Our starting design is a 93-residue helical minibinder that lays its first and third helices against TsaE, a tRNA threonylcarbamoyladenosine biosynthesis protein from the Bacteroidota/Chlorobiota group.

Target: MTEKLPVHTEEFIFDRLGLDDAARWLFDKCASHAVWLFDAPMGAGKTTLIRAIIRRLDAGAFLGSPTFSIVHEYEGREGEKIFHFDLYRLKRFEELADIGFDMYLDRGDLIFVEWPEKALPFLDDYCRIRLEIIDPQTRRLILEKPVS

Starting binder: PSDEELRRRRKKISLMHFFKRRIKKFKRHLEYVERHVDNEELLREMRELYKKMLEQYEKMSKSDDNEEIVRVIERNIERHEELMEEFKRIMEQ

Co-folded model of the target and the binder:
Amino acid sequence: MTEKLPVHTEEFIFDRLGLDDAARWLFDKCASHAVWLFDAPMGAGKTTLIRAIIRRLDAGAFLGSPTFSIVHEYEGREGEKIFHFDLYRLKRFEELADIGFDMYLDRGDLIFVEWPEKALPFLDDYCRIRLEIIDPQTRRLILEKPVS
Amino acid sequence: PSDEELRRRRKKISLMHFFKRRIKKFKRHLEYVERHVDNEELLREMRELYKKMLEQYEKMSKSDDNEEIVRVIERNIERHEELMEEFKRIMEQ
Repeated sequence: MTEKLPVHTEEFIFDRLGLDDAARWLFDKCASHAVWLFDAPMGAGKTTLIRAIIRRLDAGAFLGSPTFSIVHEYEGREGEKIFHFDLYRLKRFEELADIGFDMYLDRGDLIFVEWPEKALPFLDDYCRIRLEIIDPQTRRLILEKPVS
Repeated sequence: PSDEELRRRRKKISLMHFFKRRIKKFKRHLEYVERHVDNEELLREMRELYKKMLEQYEKMSKSDDNEEIVRVIERNIERHEELMEEFKRIMEQ
């Protein structure tokens, strides 16, 4: 569900060779937000982008998207708590309570959420990151931040 | 208490945390709307919902029925969305 307040929007276009630049751009724009939401069609490169982000955090080996395990946990170089969620398999929002999502929101220094639709009604201060496919080699990264 | 009862209690605590997040989010939206329109009917409806959510929060804190808590949260989300659609229509005039 999408809330109807205006958002600040920025775009970044990158190709396969620019993946690290895209990750750096996101850090520059989103550093003040703990919650990063990833919204993209299947195959757009969402998981590849998250892998680049985790590598930049020096948080150890990327564990893949936690589609079945729901969450993967990482610790950054400075001891940051990093939680990567994949909510694709959730059917109803109350399953967020079953997985303790609220406790992760309290504990996490950085929280990445793939397929965020079920969580979005409960999130207020986030970066929403969308990927669009321009052509097979090129992506448009669209960043949205809720207005104050 | 049984394992099932402990899970029920932990789920309720989590649901009440999500309810509180909903109230905070709605309040921020209400404050935004208050800054951008003078439409008295919309503002009255939003303020009434905010008051109702606070009352419901207190009532649900005493409930042992997690499905009731879920239904209350769902209805509040739906009403919030309806009010924001009305806000959008007003801003487009």

On helix 1, the binder's F18 sits among the target's L96, A97, F101, D102 and F122. Nearby polar side chains meet target aspartates and backbone, while the binder's Y32 rests on L5, P6 and V147. Helix 3 brings V70, I73 and I77 to the patch around the target's F93 and F122.

Every structure and binding outcome here is a computer prediction, with nothing measured. We substitute binder residues and compare each variant with the best design so far, the incumbent.

## Variant 1

For K11→Q/V70→I/I77→S/E85→Y, predicted affinity declines sharply. I70 still touches the target's F93 and E94, but Q11 and Y85 give up salt bridges to D98 and K4. Little S77 no longer covers P121 and F122. Losing both charge pairs and nonpolar contact plausibly explains the drop.

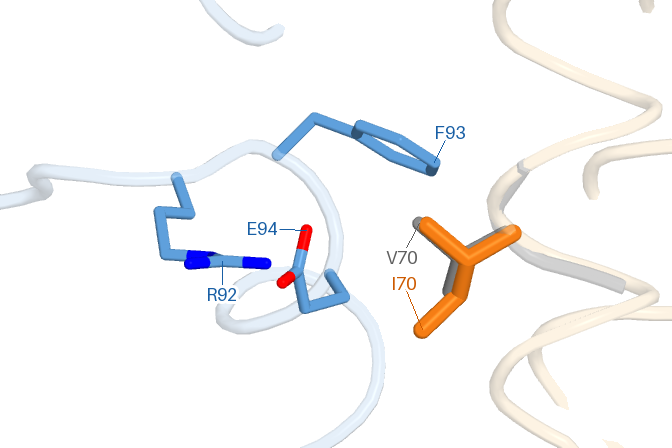
V70→I beside the target's R92, F93 and E94, with the old side chain gray, the new one orange and target residues blue. The close-ups each come from a single predicted structure, whose polar contacts are dashed; the description keeps to bonds found in a majority of the models.

## Variant 2

With R28→E/Y32→R/E81→M in place, the binder is predicted to fall far short of the incumbent. Position 28 turns from a salt-bridge partner of the target's D124 into a neighboring negative charge, which probably repels it. R32 hydrogen-bonds to the backbone of V147, but lacks the ring's packing against P6 and V147. Position 81 only grazes the target's M1 either way.

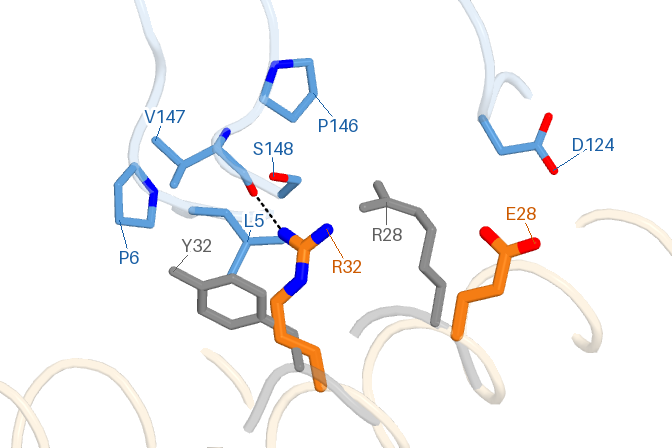
Y32→R and R28→E near the target's L5, P6, D124 and V147.

## Variant 3

The S14→V/K25→E/F87→M variant's predicted affinity sinks far below the incumbent's. No reliable bound structure emerges, so we reason from the old contacts. S14 hydrogen-bonds to the target's D102, which valine's side chain cannot do. K25 donates hydrogen bonds to the backbone of L120 and L123; glutamate would lose these and bring negative charge beside D124. F87 has no lasting contact to lose.

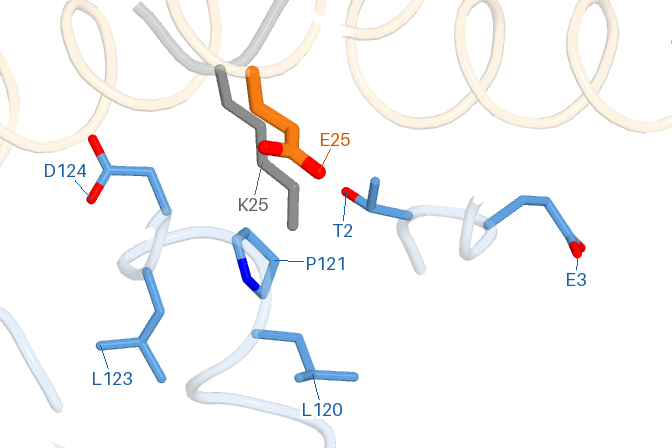
K25→E with the target's L120, P121, L123 and D124.

## Variant 4

Grafting R35→Q/I73→L/E85→D onto the incumbent leaves its modelled grip about the same. Q35 drops a hydrogen bond to the target's S148 backbone, D85 drops the K4 salt bridge, and L73 keeps F93 but leaves F122. The binder's K11 picks up contact with A97. The lost contacts seem dispensable here, but without a gain we keep the incumbent.

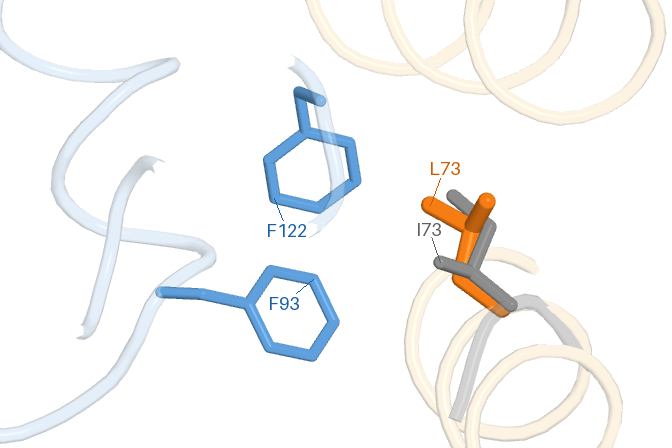
I73→L beside the target's F93 and F122.

## Variant 5

Now K24→R/K25→N/E81→L, which weakens predicted affinity. R24 gains a salt bridge to the target's D124 as the binder's R28 loses its own, and L81 settles against M1 and E3. N25 bonds to the backbone of P121 and L123, where lysine reached L120 and L123. Removing that lysine's charge near D124 may cost more than the new contacts return.

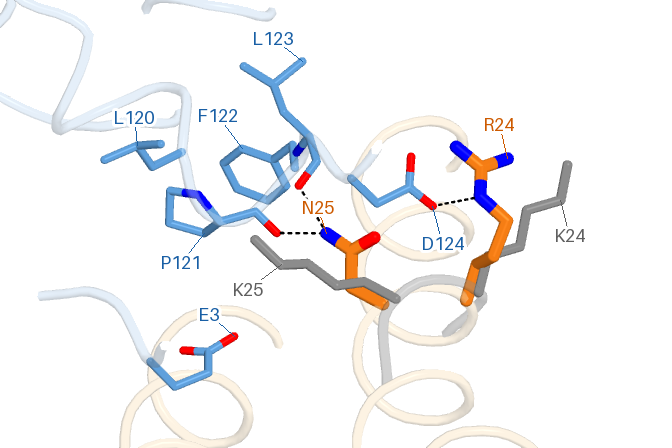
K25→N and K24→R near the target's L120, P121, L123 and D124.

## Variant 6

For S14→E/R22→Y/I73→E/F87→N, computed affinity falls steeply, and the model cannot place the binder with confidence. In the old arrangement, E14 would face the target's acidic D102, and E73 would push a charge against F93 and F122. Y22 would also forfeit arginine's hydrogen bond to the P121 backbone. Any of these could contribute.

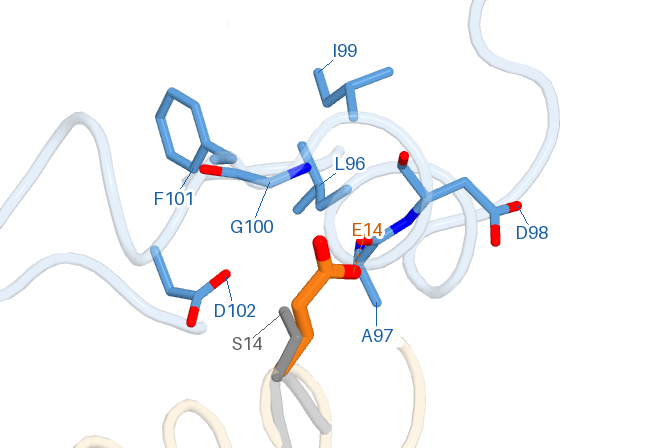
S14→E laid onto the earlier design's pose, near the target's A97, D98 and D102.

## Variant 7

With L15→V/F18→K/E85→L, the binder is expected to underperform the incumbent by a wide margin. Again we have no dependable complex. My main suspect is K18, which would put a charge among the target's L96, F101 and F122. But V15 also shortens the side chain against A97, and L85 cannot pair with K4.

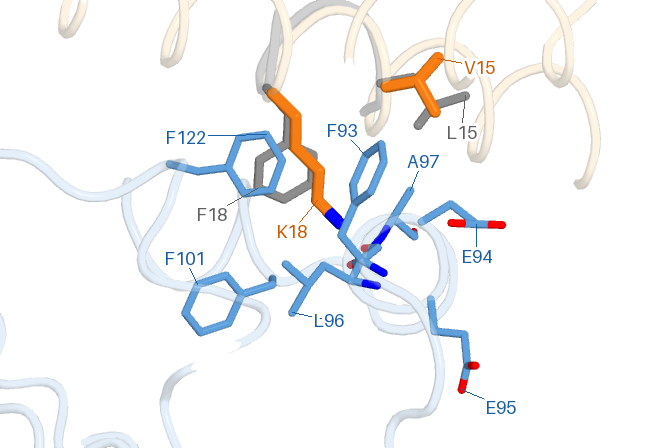
F18→K and L15→V laid onto the earlier design's pose, near the target's L96, A97, F101 and F122.

## Variant 8

The L15→F/F18→L/Y32→F variant's predicted affinity lands well below the incumbent's. F32 preserves tyrosine's contacts. F15 spreads from the target's A97 onto E94, while L18 retains only D102 and F122, and the binder's I77 slips off F122. Perhaps the bulkier residue at 15 changes how the helix sits, though we cannot separate the substitutions.

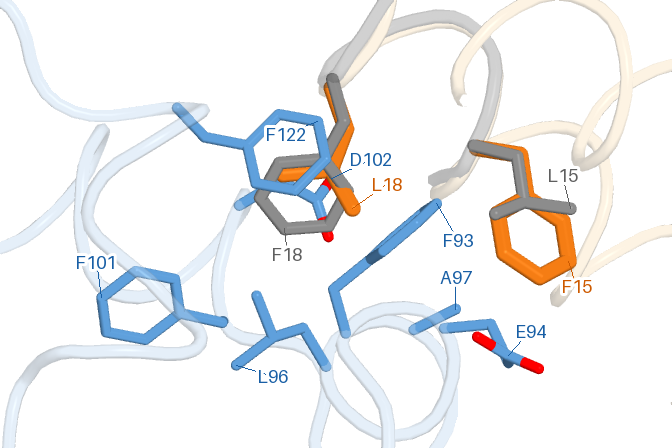
F18→L and L15→F among the target's E94, L96, A97, D102 and F122.

## Variant 9

Grafting K24→Q/R28→H/M60→S/E81→D onto the incumbent improves its predicted grip. H28 replaces the salt bridge to the target's D124 with a hydrogen bond, keeps the bond to V147's backbone and adds contact with S148. D81 now lies against K4. Q24, like the lysine before it, only brushes D124, and position 60 stays off the interface. A compact polar ring may suit position 28, but the credit belongs to the set. All four carry forward in the new incumbent.

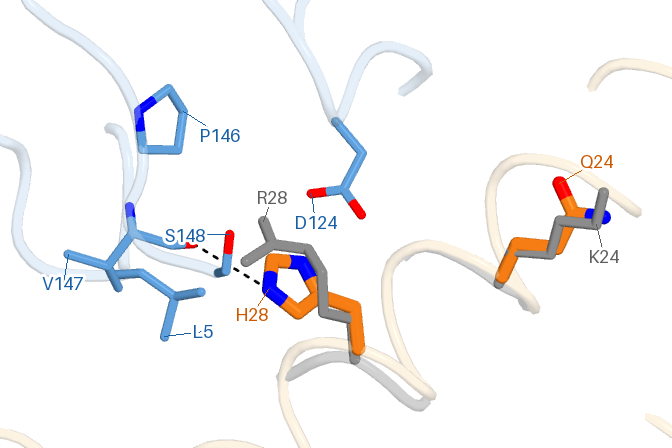
R28→H and K24→Q near the target's D124, V147 and S148.

## Variant 10

Next, F18→L/K25→Y/E74→R lowers predicted affinity. L18 keeps all of phenylalanine's partners except the target's F101. R74 swaps one salt bridge for another, pairing with E94 but now facing the like charge of R92. Y25 rests on P121, L123 and D124 without lysine's backbone hydrogen bonds, and the binder's H28 lets go of D124. That thinner polar network is a plausible cause.

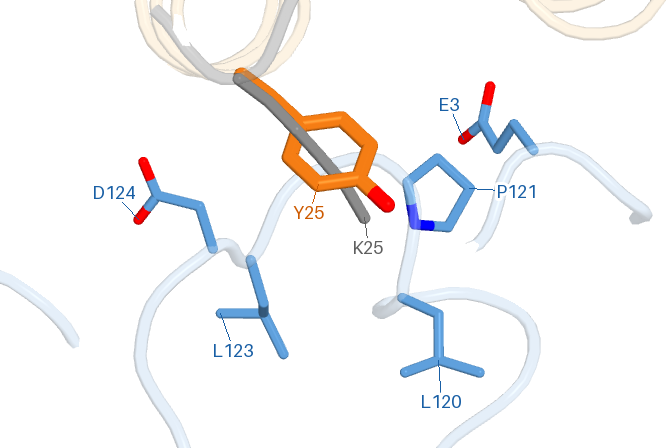
K25→Y beside the target's L120, P121, L123 and D124.

## Variant 11

For F18→L/R22→A/M84→L, predicted affinity improves. L18 again contacts the target's L96, A97, D102 and F122. A22 gives up the hydrogen bond to P121's backbone but still touches F122, and L84 stays against K4. Elsewhere, the binder's R21 gains packing with F122, K11 with A97, and F87 with L5.

Smaller side chains may let the helices settle more snugly. Since F18→L also appears in two variants that fare worse, its company evidently matters. These three substitutions join the incumbent.

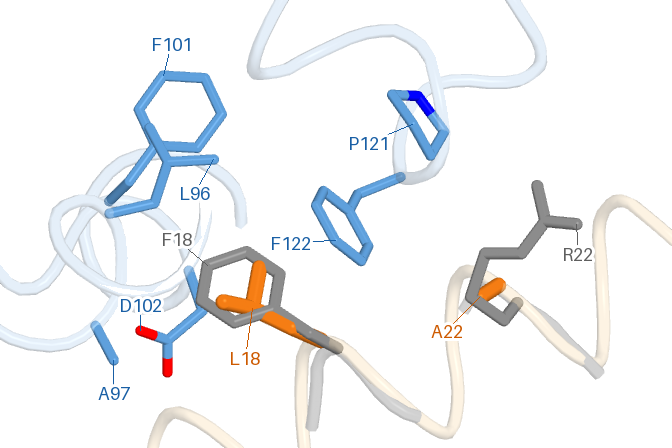
F18→L and R22→A near the target's L96, A97, P121 and F122.

## Variant 12

With N39→D/E85→D/F87→Y, the binder's computed affinity trails far behind the incumbent's. D85 loses the target's K4, Y87 loses L5, and position 39, in a loop, makes no stable contact either way. The binder shifts, separating its L18 from D102. Because E85→D was tolerated in variant 4, the tyrosine's added hydroxyl is a suspect, although the surrounding design has changed too.

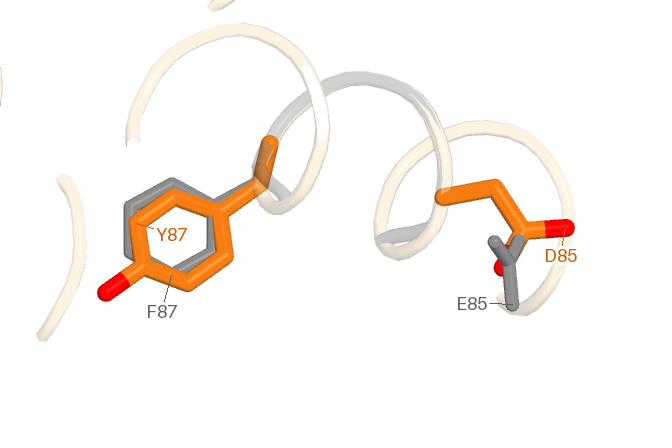
F87→Y and E85→D, with the old binder laid onto the new pose and no target residue close enough to draw.

## Variant 13

The H28→I/H29→V/V70→Y/E74→L variant's affinity is predicted to drop far below the incumbent's, with no convincing bound structure. Isoleucine cannot supply H28's hydrogen bond to the target's D124. V29 offers L5 a shorter side chain, and Y70 might crowd F93 and E94. E74 makes only glancing contacts beforehand. We cannot say which change dominates.

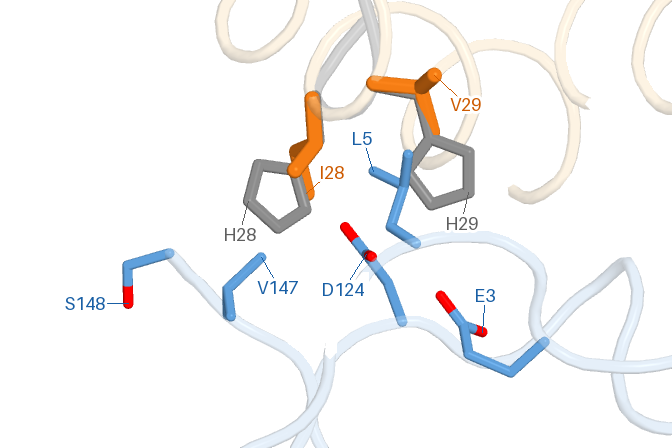
H28→I and H29→V laid onto the earlier design's pose, near the target's L5, D124 and V147.

## Variant 14

Grafting R35→K/I73→S/E78→S/F87→A onto the incumbent greatly loosens its predicted grip, and the placement becomes uncertain. S73 and A87 strip away nonpolar bulk that covered the target's F93, F122 and L5, which seems the likeliest cause. K35 may alter the bond to S148's backbone, while E78 had no persistent target partner.

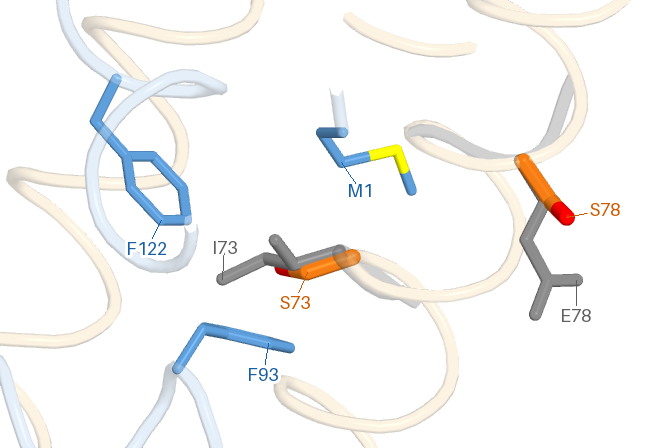
I73→S and E78→S laid onto the earlier design's pose, near the target's M1, F93 and F122.

## Variant 15

Consider R7→E/H17→N/I77→V, which weakens predicted affinity substantially. N17 keeps the hydrogen bond to the target's D102 but loses M103. V77 holds P121 while losing M1 and F122. Position 7 stays out of contact, and the binder shifts, breaking H28's bond to D124. Reduced packing may contribute, though the contacts alone hardly explain so large a fall.

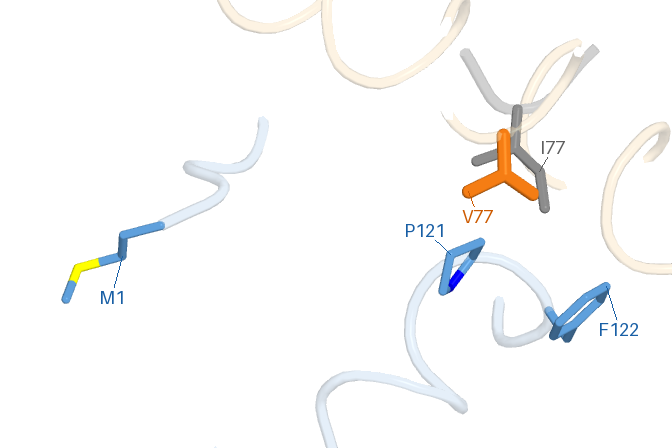
I77→V beside the target's M1, P121 and F122.

## What this target asks of a binder

The best design overall is variant 11, predicted to bind better than the start and with a confidently modelled interface. It carries F18→L/R22→A/K24→Q/R28→H/M60→S/E81→D/M84→L.

Final binder: PSDEELRRRRKKISLMHLFKRAIQKFKHHLEYVERHVDNEELLREMRELYKKMLEQYEKSSKSDDNEEIVRVIERNIERHDELLEEFKRIMEQ

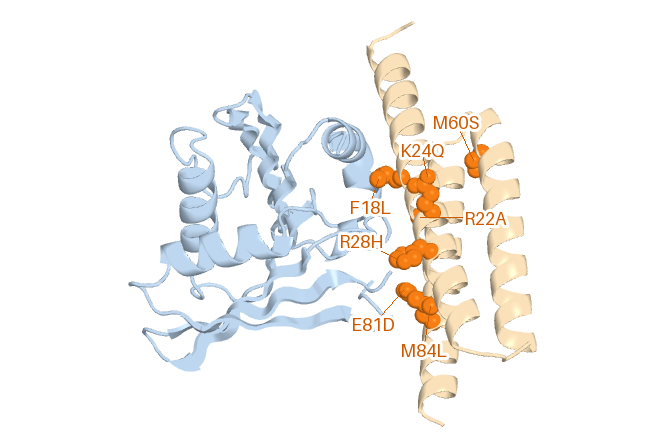
The whole final complex, with the target pale blue, the binder pale orange and side chains that differ from the start as orange spheres.

Because substitutions always came in groups, the lessons for individual positions are inferences. The predictions favor nonpolar cover for the target's F93, L96, A97, P121 and F122: leucine at binder positions 15 and 18, alanine at 22, valine at 70, isoleucine or leucine at 73, and isoleucine at 77. Around the target's L5, they favor keeping the rings of H29, Y32 and F87.

Beside these patches, they favor positive charges and hydrogen-bond donors. The binder's K11 pairs with D98, S14 and H17 with D102, R21 with D106, and H28 with D124. K25 binds the backbone of L120 and L123, and every variant that replaces it fares worse. The outlying bonds from R35 and E85 look more negotiable.

Finally, the predictions argue against acidic residues at binder positions 14, 25 and 28, charges at 18 and 73, and small side chains at 73, 77 and 87.